The target was CLIP-associating protein 1-like from Hyalella azteca, possibly a single domain of it.

Target sequence: MEEFIPLMLTTDTRKKITIGCDLLKYISDPANSIECDDIGRVIDGIVPWMQNSNFKVSTQGLEVMCALVERMKEDFRPYLSGVLPPTIDRLGV

Starting nanobody, numbered sequentially along the chain: DVQLVESGGGLVQPGGSLRLSCAASESIANIVRLAWYRQGPGEQRELVAVILESGSTAYADSVKGRFTISRDNAKNMVYLLMSNLRPEDTAVYYCNRNRGAPWGQGTQVTVSS

Computed backbone of the complex, before any changes:
Amino acid sequence: MEEFIPLMLTTDTRKKITIGCDLLKYISDPANSIECDDIGRVIDGIVPWMQNSNFKVSTQGLEVMCALVERMKEDFRPYLSGVLPPTIDRLGV
Amino acid sequence: DVQLVESGGGLVQPGGSLRLSCAASESIANIVRLAWYRQGPGEQRELVAVILESGSTAYADSVKGRFTISRDNAKNMVYLLMSNLRPEDTAVYYCNRNRGAPWGQGTQVTVSS
């Protein structure tokens, strides 16, 4: 999973959308390993996407985060404080 | 599961070039992530390059500007074009879809000074 971190740093909106589609597809398939030395860094990389001013990017960031929560279940609990405010704001739309 | 078979390794002089190939037993069109790894003598296996279904790529700092990963979904092939090779690039090179997948035999690259 950590190889996705450099790809998340792109400032190009179209690349964000394509990388986000790839990432969502990867996480959503249980055959793909989400093993990572520091999954917190991956989660931290997704949060800014949820806060992006471009609606397509922010919606995709929410979808990716939701998919990751579904895969991690209870293991996601330590990261909730960092993601809840952005997630609540998007759901309020 | 898809099986991946590496080839194209060999002995090359410093500054030389090689293209590694990875042949898939099944279609790679729906495989989101494909990557090359390498393992030098007495070292741990390390990620070299990754390519996504969209064509997005990332590289280890040690190979940036010298190596190019590509994929040809029509031929079910993944490639690693290695340029300006150095002795420290000497390793067995592997291609894989994710960290949990079985590793192939790899292909030996030796850069002899």

All structures and binding effects were predictions from computer models of the interface, and none was measured.

Step 1 changed Ser56 to Asp in the binder's CDR2, where the serine only grazed the target's Leu7, Thr18 and Ile19. The substitution was predicted to be neutral. Asp56 hydrogen-bonded to Thr18 and rested against Ile19, while binder Asn98 gained contact with target Tyr26, but these additions brought no clear benefit. The starting design remained the current lead.

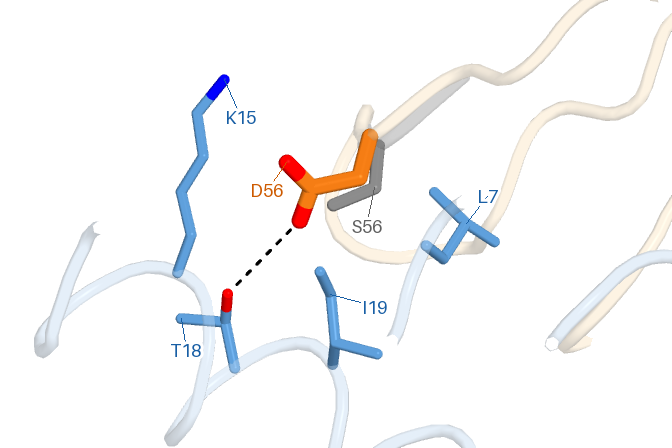
Ser56 to Asp, with the old side chain in gray, the new one in orange, and target Leu7, Lys15, Thr18 and Ile19 in blue. The close-ups each come from a single predicted structure, whose polar contacts are dashed; the description keeps to bonds found in a majority of the models.

Step 2 combined Asn98 to His with Arg99 to Ser in CDR3. The asparagine had packed against target Ser33, and the arginine had formed salt bridges with target Glu2 and Asp37. Computed binding stayed about level, and the pair was not kept. His98 brushed the target's Tyr26 and its loop from Ala31 to Ser33, and Ser99 brushed Ser33 and Glu35. The salt bridges seemed dispensable here, perhaps because exposed ion pairs compete with water.

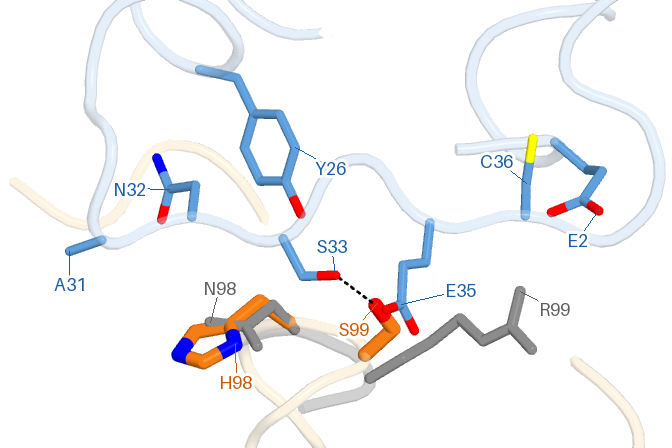
Asn98 to His and Arg99 to Ser, shown with target Glu2, Tyr26, Asn32, Ser33 and Glu35.

In step 3, binder Asn98 to Gly removed the side chain that lay against target Ser33. This was predicted to impair binding and was set aside. The variant could not be placed reliably on the target, so there were no new contacts to explain the loss in this background.

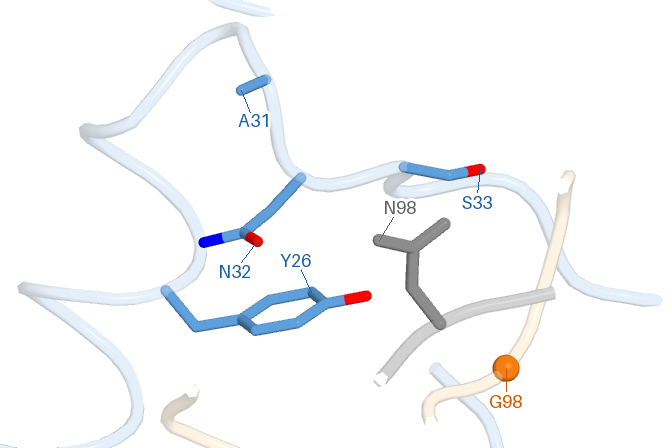
Asn98 to Gly beside target Tyr26, Ala31, Asn32 and Ser33.

Step 4 tested binder Arg99 to Pro, replacing the partner of target Glu2 and Asp37. Computed binding went down, no trustworthy pose emerged, and the lead stood. Since serine had been accepted here alongside His98, lost charge was probably not the whole cause. Proline also restricts the backbone and lacks an amide hydrogen, which may have disturbed CDR3.

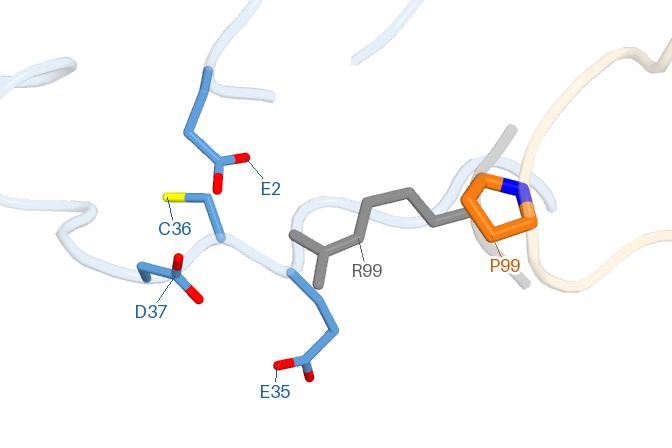
Arg99 to Pro near target Glu2, Glu35, Cys36 and Asp37.

Step 5 paired Ser56 to Ala with Gly100 to Arg in the binder. The serine had lightly touched target Leu7, Thr18 and Ile19, and the CDR3 glycine had skimmed target Ser33. The pair was predicted to be tolerated, without displacing the current lead. Ala56 packed against Ile19 and Arg100 against Ser33. Both sites appeared to have spare room, though the arginine found no acidic partner.

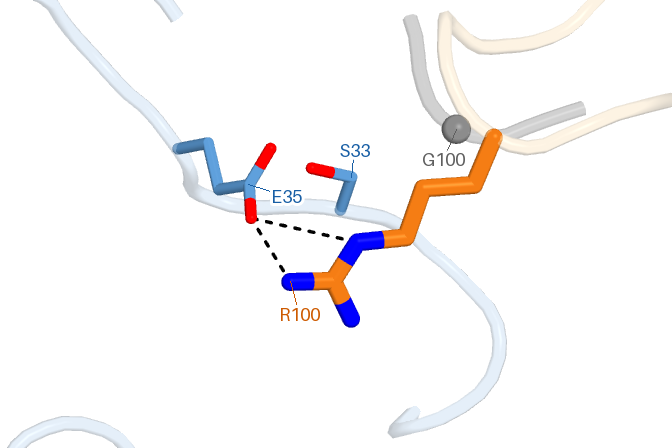
Gly100 to Arg with target Ser33 and Glu35.

Step 6 made Leu52 to Val in CDR2, shortening a side chain that sat against the target's Phe4, Leu7 and Asp22. Predicted binding hardly moved, and leucine was retained. Val52 kept the same partners, while binder Ala58 reached target Pro6 and binder Asn98 reached target Tyr26. A smaller hydrophobic residue apparently covered this patch about as well.

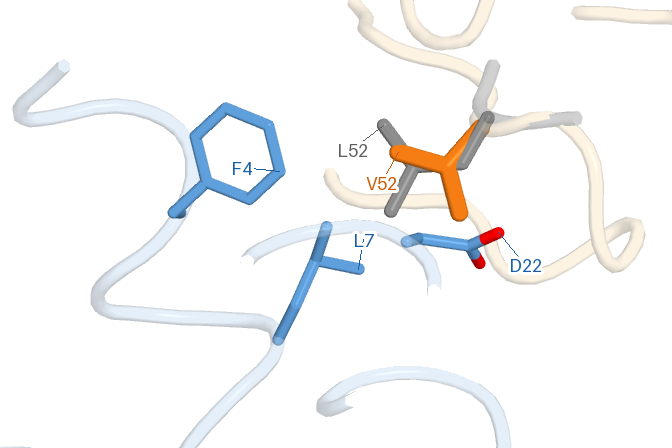
Leu52 to Val against target Phe4, Leu7 and Asp22.

Step 7 introduced Ser54 to Asp in CDR2 and Asn98 to Asp in CDR3. Ser54 had hydrogen-bonded to target Asp22 through both backbone and side chain, and Asn98 had leaned on target Ser33. Together they were predicted to be deleterious and were dropped. No dependable pose was found. Extra negative charge facing an acidic surface was a plausible cause, but this step could not separate the substitutions.

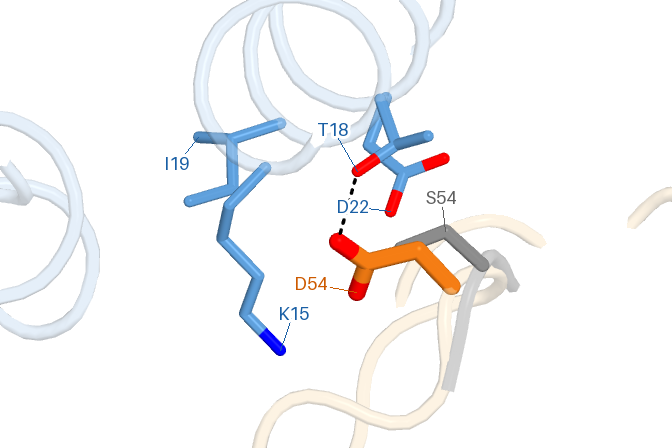
Ser54 to Asp among target Lys15, Thr18, Ile19 and Asp22.

Step 8 took binder Ser54 to Asp alone, again replacing the hydroxyl bonded to target Asp22. It was predicted to diminish binding, and the lead was unchanged. The pose was again uncertain, but this substitution was evidently enough to cause a loss. Most likely, it exchanged a hydrogen bond for repulsion between neighboring carboxylates.

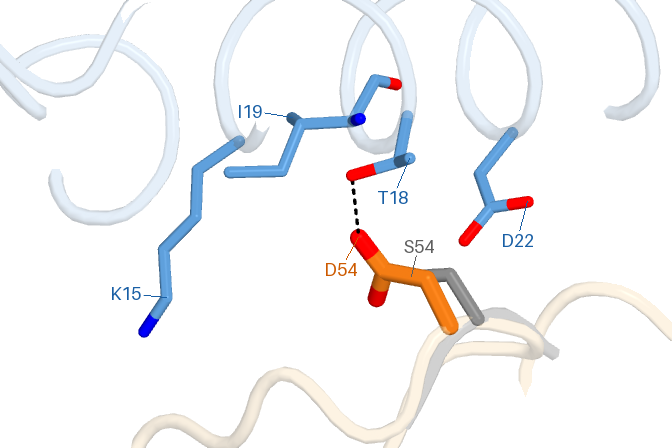
Ser54 to Asp as a single substitution, with target Lys15, Thr18, Ile19 and Asp22.

For step 9, the substitution was Ser56 to Val, at the binder site in faint contact with target Leu7, Thr18 and Ile19. The predicted effect was neutral, so serine stayed. Val56 packed against Leu7 and Ile19. With aspartate, alanine and valine all accepted, the position looked like a permissive edge of the interface.

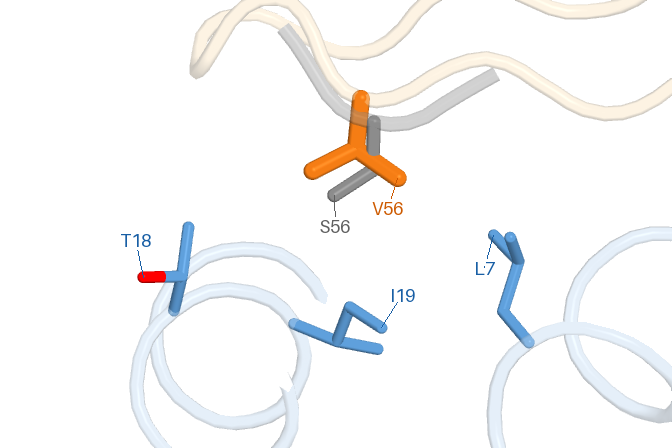
Ser56 to Val next to target Leu7, Thr18 and Ile19.

Step 10 joined Val32 to Tyr in CDR1 with Arg99 to Asn in CDR3. The valine had nestled against target Asp22, Lys25 and Tyr26, and the arginine had paired with target Glu2 and Asp37. Computed binding went down sharply, and both were discarded. The model gave no credible pose. A bulky ring may have crowded the target helix at the valine's site, although a contribution from Asn99 could not be excluded.

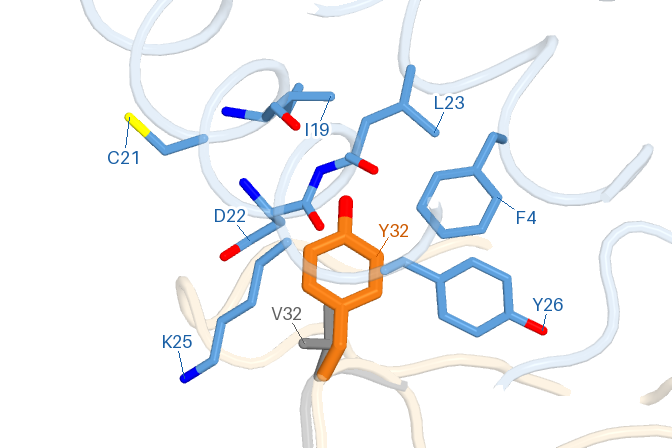
Val32 to Tyr laid onto the earlier design's pose, with target residues including Asp22, Lys25 and Tyr26.

Step 11 brought together Leu52 to Asn and Ser56 to Leu in CDR2. Leu52 had covered target Phe4, Leu7 and Asp22, whereas Ser56 had only approached Leu7, Thr18 and Ile19. The combination was predicted to be severely damaging and was not carried forward. No reliable complex was obtained. A polar amide on the hydrophobic patch was the likelier problem, given the tolerance at position 56, but neither substitution was tested alone.

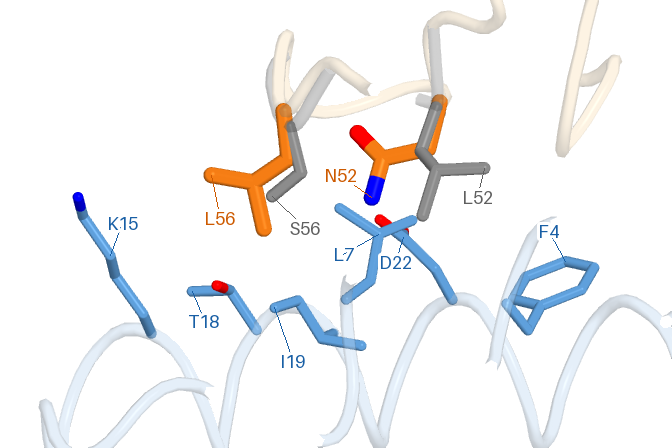
Leu52 to Asn and Ser56 to Leu laid onto the earlier design's pose, with target Phe4, Leu7, Thr18, Ile19 and Asp22.

Step 12 changed binder Ser54 to Arg, at the position hydrogen-bonded to target Asp22. This was predicted to improve binding, and the variant became the current lead. Arg54 preserved the backbone hydrogen bond, formed a salt bridge with Asp22 and lay along target Thr18, Cys21 and Asp22. Complementary charge and a long side chain that could pack on the helix probably both helped, consistent with the loss seen for aspartate.

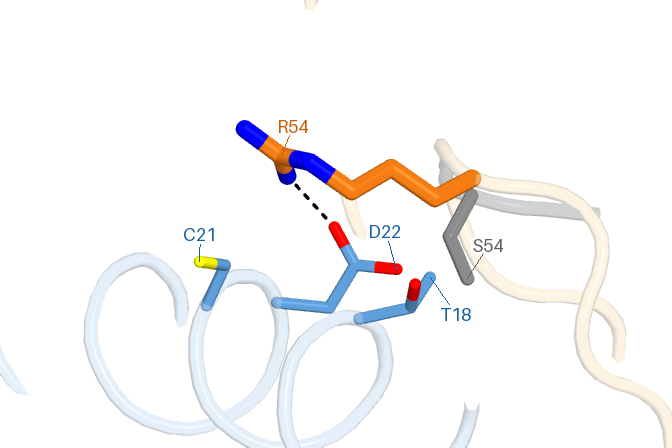
Ser54 to Arg alongside target Thr18, Cys21 and Asp22.

Step 13 made Arg33 to Leu in CDR1, where the arginine had formed a salt bridge with target Glu3 and packed against target Tyr26. The substitution was predicted to boost binding greatly and joined Arg54 in the current lead. Leu33 packed against Glu3, Phe4 and Tyr26. The binder's framework Tyr37 now touched and hydrogen-bonded to Glu3, and its Val50 met target Leu7. A compact hydrophobic residue probably suited the aromatic rings better than a long charged one, while Glu3 found another polar partner.

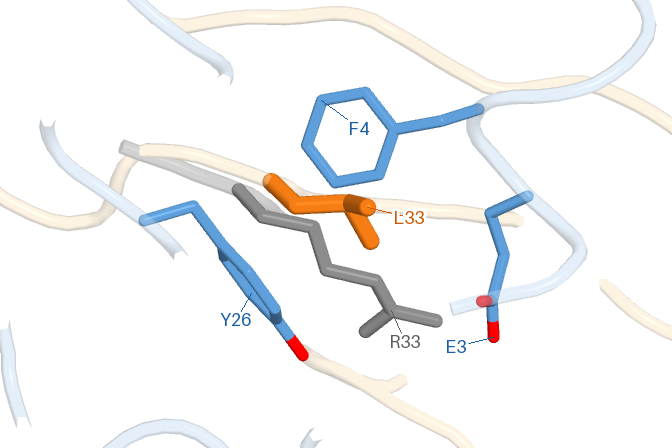
Arg33 to Leu facing target Glu3, Phe4 and Tyr26.

Step 14 revisited binder Ser56 to Asp and Asn98 to Gly, now together. In the current lead, Ser56 packed against target Ile19, and Asn98 only skimmed target Glu3, Tyr26 and Ser33. The pair was predicted to be advantageous, and both substitutions were carried forward. Asp56 kept the Ile19 contact and hydrogen-bonded to target Thr18, despite lying near the like-charged Asp22. Gly98 stayed in slight contact with Glu3 and Tyr26, and binder Arg97 gained a hydrogen bond to target Asn32. Glycine had been unfavorable in step 3, so its effect seemed to depend on the surrounding sequence; here it may have let CDR3 settle differently.

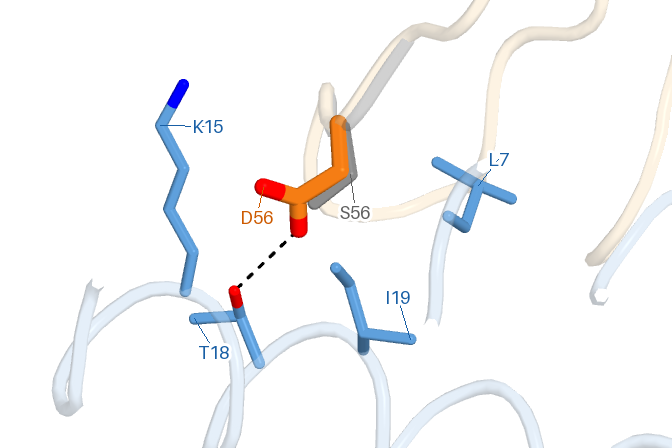
Ser56 to Asp with target Leu7, Lys15, Thr18 and Ile19.

Step 15 tried Val50 to Tyr in CDR2, enlarging a residue that rested on target Leu7. Computed binding fell steeply, and valine was kept. Tyr50 packed against target Glu3 and Leu7 and hydrogen-bonded to the Glu3 backbone. However, binder Leu52 lost target Ile19 and binder Ala58 lost target Pro6, suggesting that the ring wedged the neighboring surfaces apart.

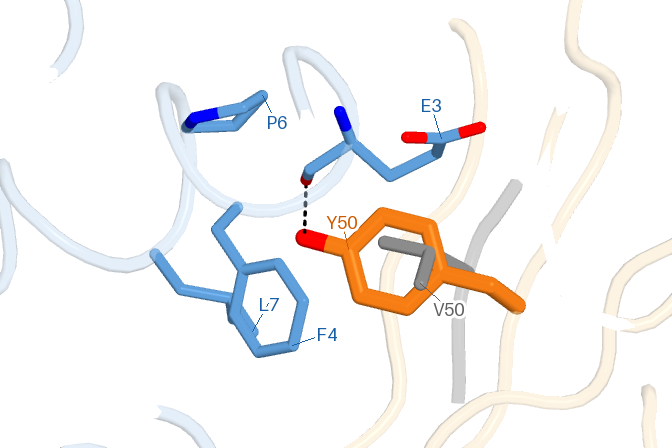
Val50 to Tyr near target Glu3, Phe4, Pro6 and Leu7.

Step 16 combined Val32 to Tyr with Leu33 to His in CDR1. The valine had contacted target Asp22, Lys25 and Tyr26, and the leucine target Glu3, Phe4 and Tyr26. These were predicted to be strongly deleterious, leaving the current lead in place. Tyr32 traded Asp22 for packing on target Asn32 and a hydrogen bond to target Asp29, while His33 kept the leucine's partners. Binder Arg99 gained contact with target Glu35 but lost its backbone hydrogen bond to Glu3, and binder Arg97 lost its bond to Asn32. The larger, more polar side chains may have shifted the fit, though their separate shares were unknown.

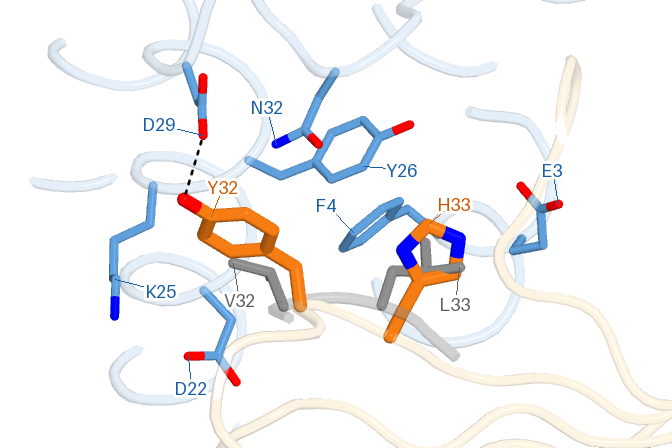
Val32 to Tyr and Leu33 to His, with target Glu3, Phe4, Asp22, Lys25, Tyr26, Asp29 and Asn32.

In step 17, binder Arg54 to Gly was accompanied by Gly100 to Ile. The arginine had packed on target Thr18 and Cys21 and bonded to Asp22, while the glycine had scarcely reached target Ser33 and Glu35. The pair was predicted to impair binding heavily and was rejected. No convincing pose resulted. Losing the arginine's salt bridge and packing was the likely cause, though Ile100 might also have strained CDR3.

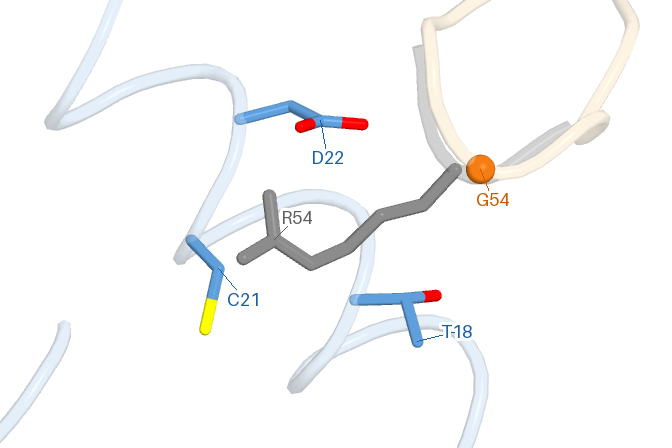
Arg54 to Gly laid onto the earlier design's pose, with target Thr18, Cys21 and Asp22.

Step 18 paired binder Asp56 to Ser with Arg99 to Lys. Asp56 had engaged target Thr18 and Ile19 close to Asp22. Arg99 had packed on target Glu2, formed salt bridges with Glu2 and Asp37, and hydrogen-bonded to Glu3 through the backbone. Both together were predicted to be tolerated, with no reason to replace the current lead. Ser56 kept only the Ile19 contact, and Lys99 reproduced the arginine's interactions, so either basic residue appeared to serve.

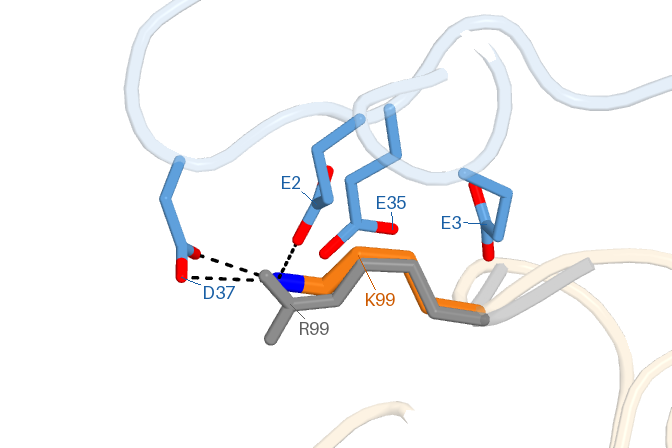
Arg99 to Lys with target Glu2, Glu3, Glu35 and Asp37.

Step 19 isolated binder Asp56 to Ser, removing the carboxylate that bonded to target Thr18 and sat by Ile19 and Asp22. Computed binding was essentially unchanged, and Asp56 was retained. Ser56 still packed against Ile19, and the lost hydrogen bond may have been offset by relief of repulsion from Asp22. This pointed to Gly98 as the more probable source of the gain in step 14.

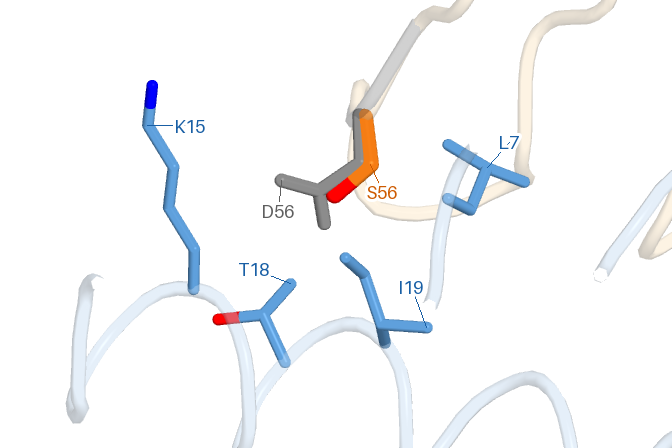
Asp56 to Ser beside target Leu7, Lys15, Thr18 and Ile19.

The best design overall came from step 14 and carried Arg33 to Leu, Ser54 to Arg, Ser56 to Asp and Asn98 to Gly. It was predicted to bind far better than the starting nanobody, with a confidently modelled interface.

Final sequence: DVQLVESGGGLVQPGGSLRLSCAASESIANIVLLAWYRQGPGEQRELVAVILERGDTAYADSVKGRFTISRDNAKNMVYLLMSNLRPEDTAVYYCNRGRGAPWGQGTQVTVSS

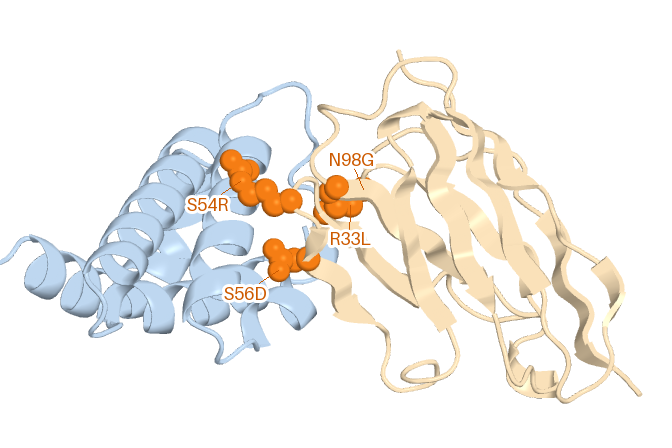
The whole final complex, with the target in pale blue, the binder in pale orange and the side chains that differ from the start as orange spheres.

The predictions favored compact hydrophobic residues over the target's helical face: leucine at binder position 33 against Phe4 and Tyr26, valine at 50 against Leu7, leucine or valine at 52 against Phe4 and Leu7, and valine at 32 beside Lys25 and Tyr26. Around that core, they favored arginine at 54 opposite target Asp22, with binder Tyr37 bonding to target Glu3 and binder Glu53 pairing with target Lys25. In CDR3, arginine or lysine at 99 suited the target's Glu2 and Asp37, and glycine at 98 appeared helpful only in the later background containing Leu33 and Arg54. Position 56 accepted a range of small side chains.

The models disfavored aspartate at binder position 54, tyrosine at 50 and proline at 99. Evidence from paired substitutions also argued, less directly, against tyrosine at 32, histidine at 33, asparagine at 52 and glycine at 54. Overall, the predictions favored a snug hydrophobic core with positive charge facing the target's acidic residues, and an added hydrogen bond did not compensate for disturbing that fit.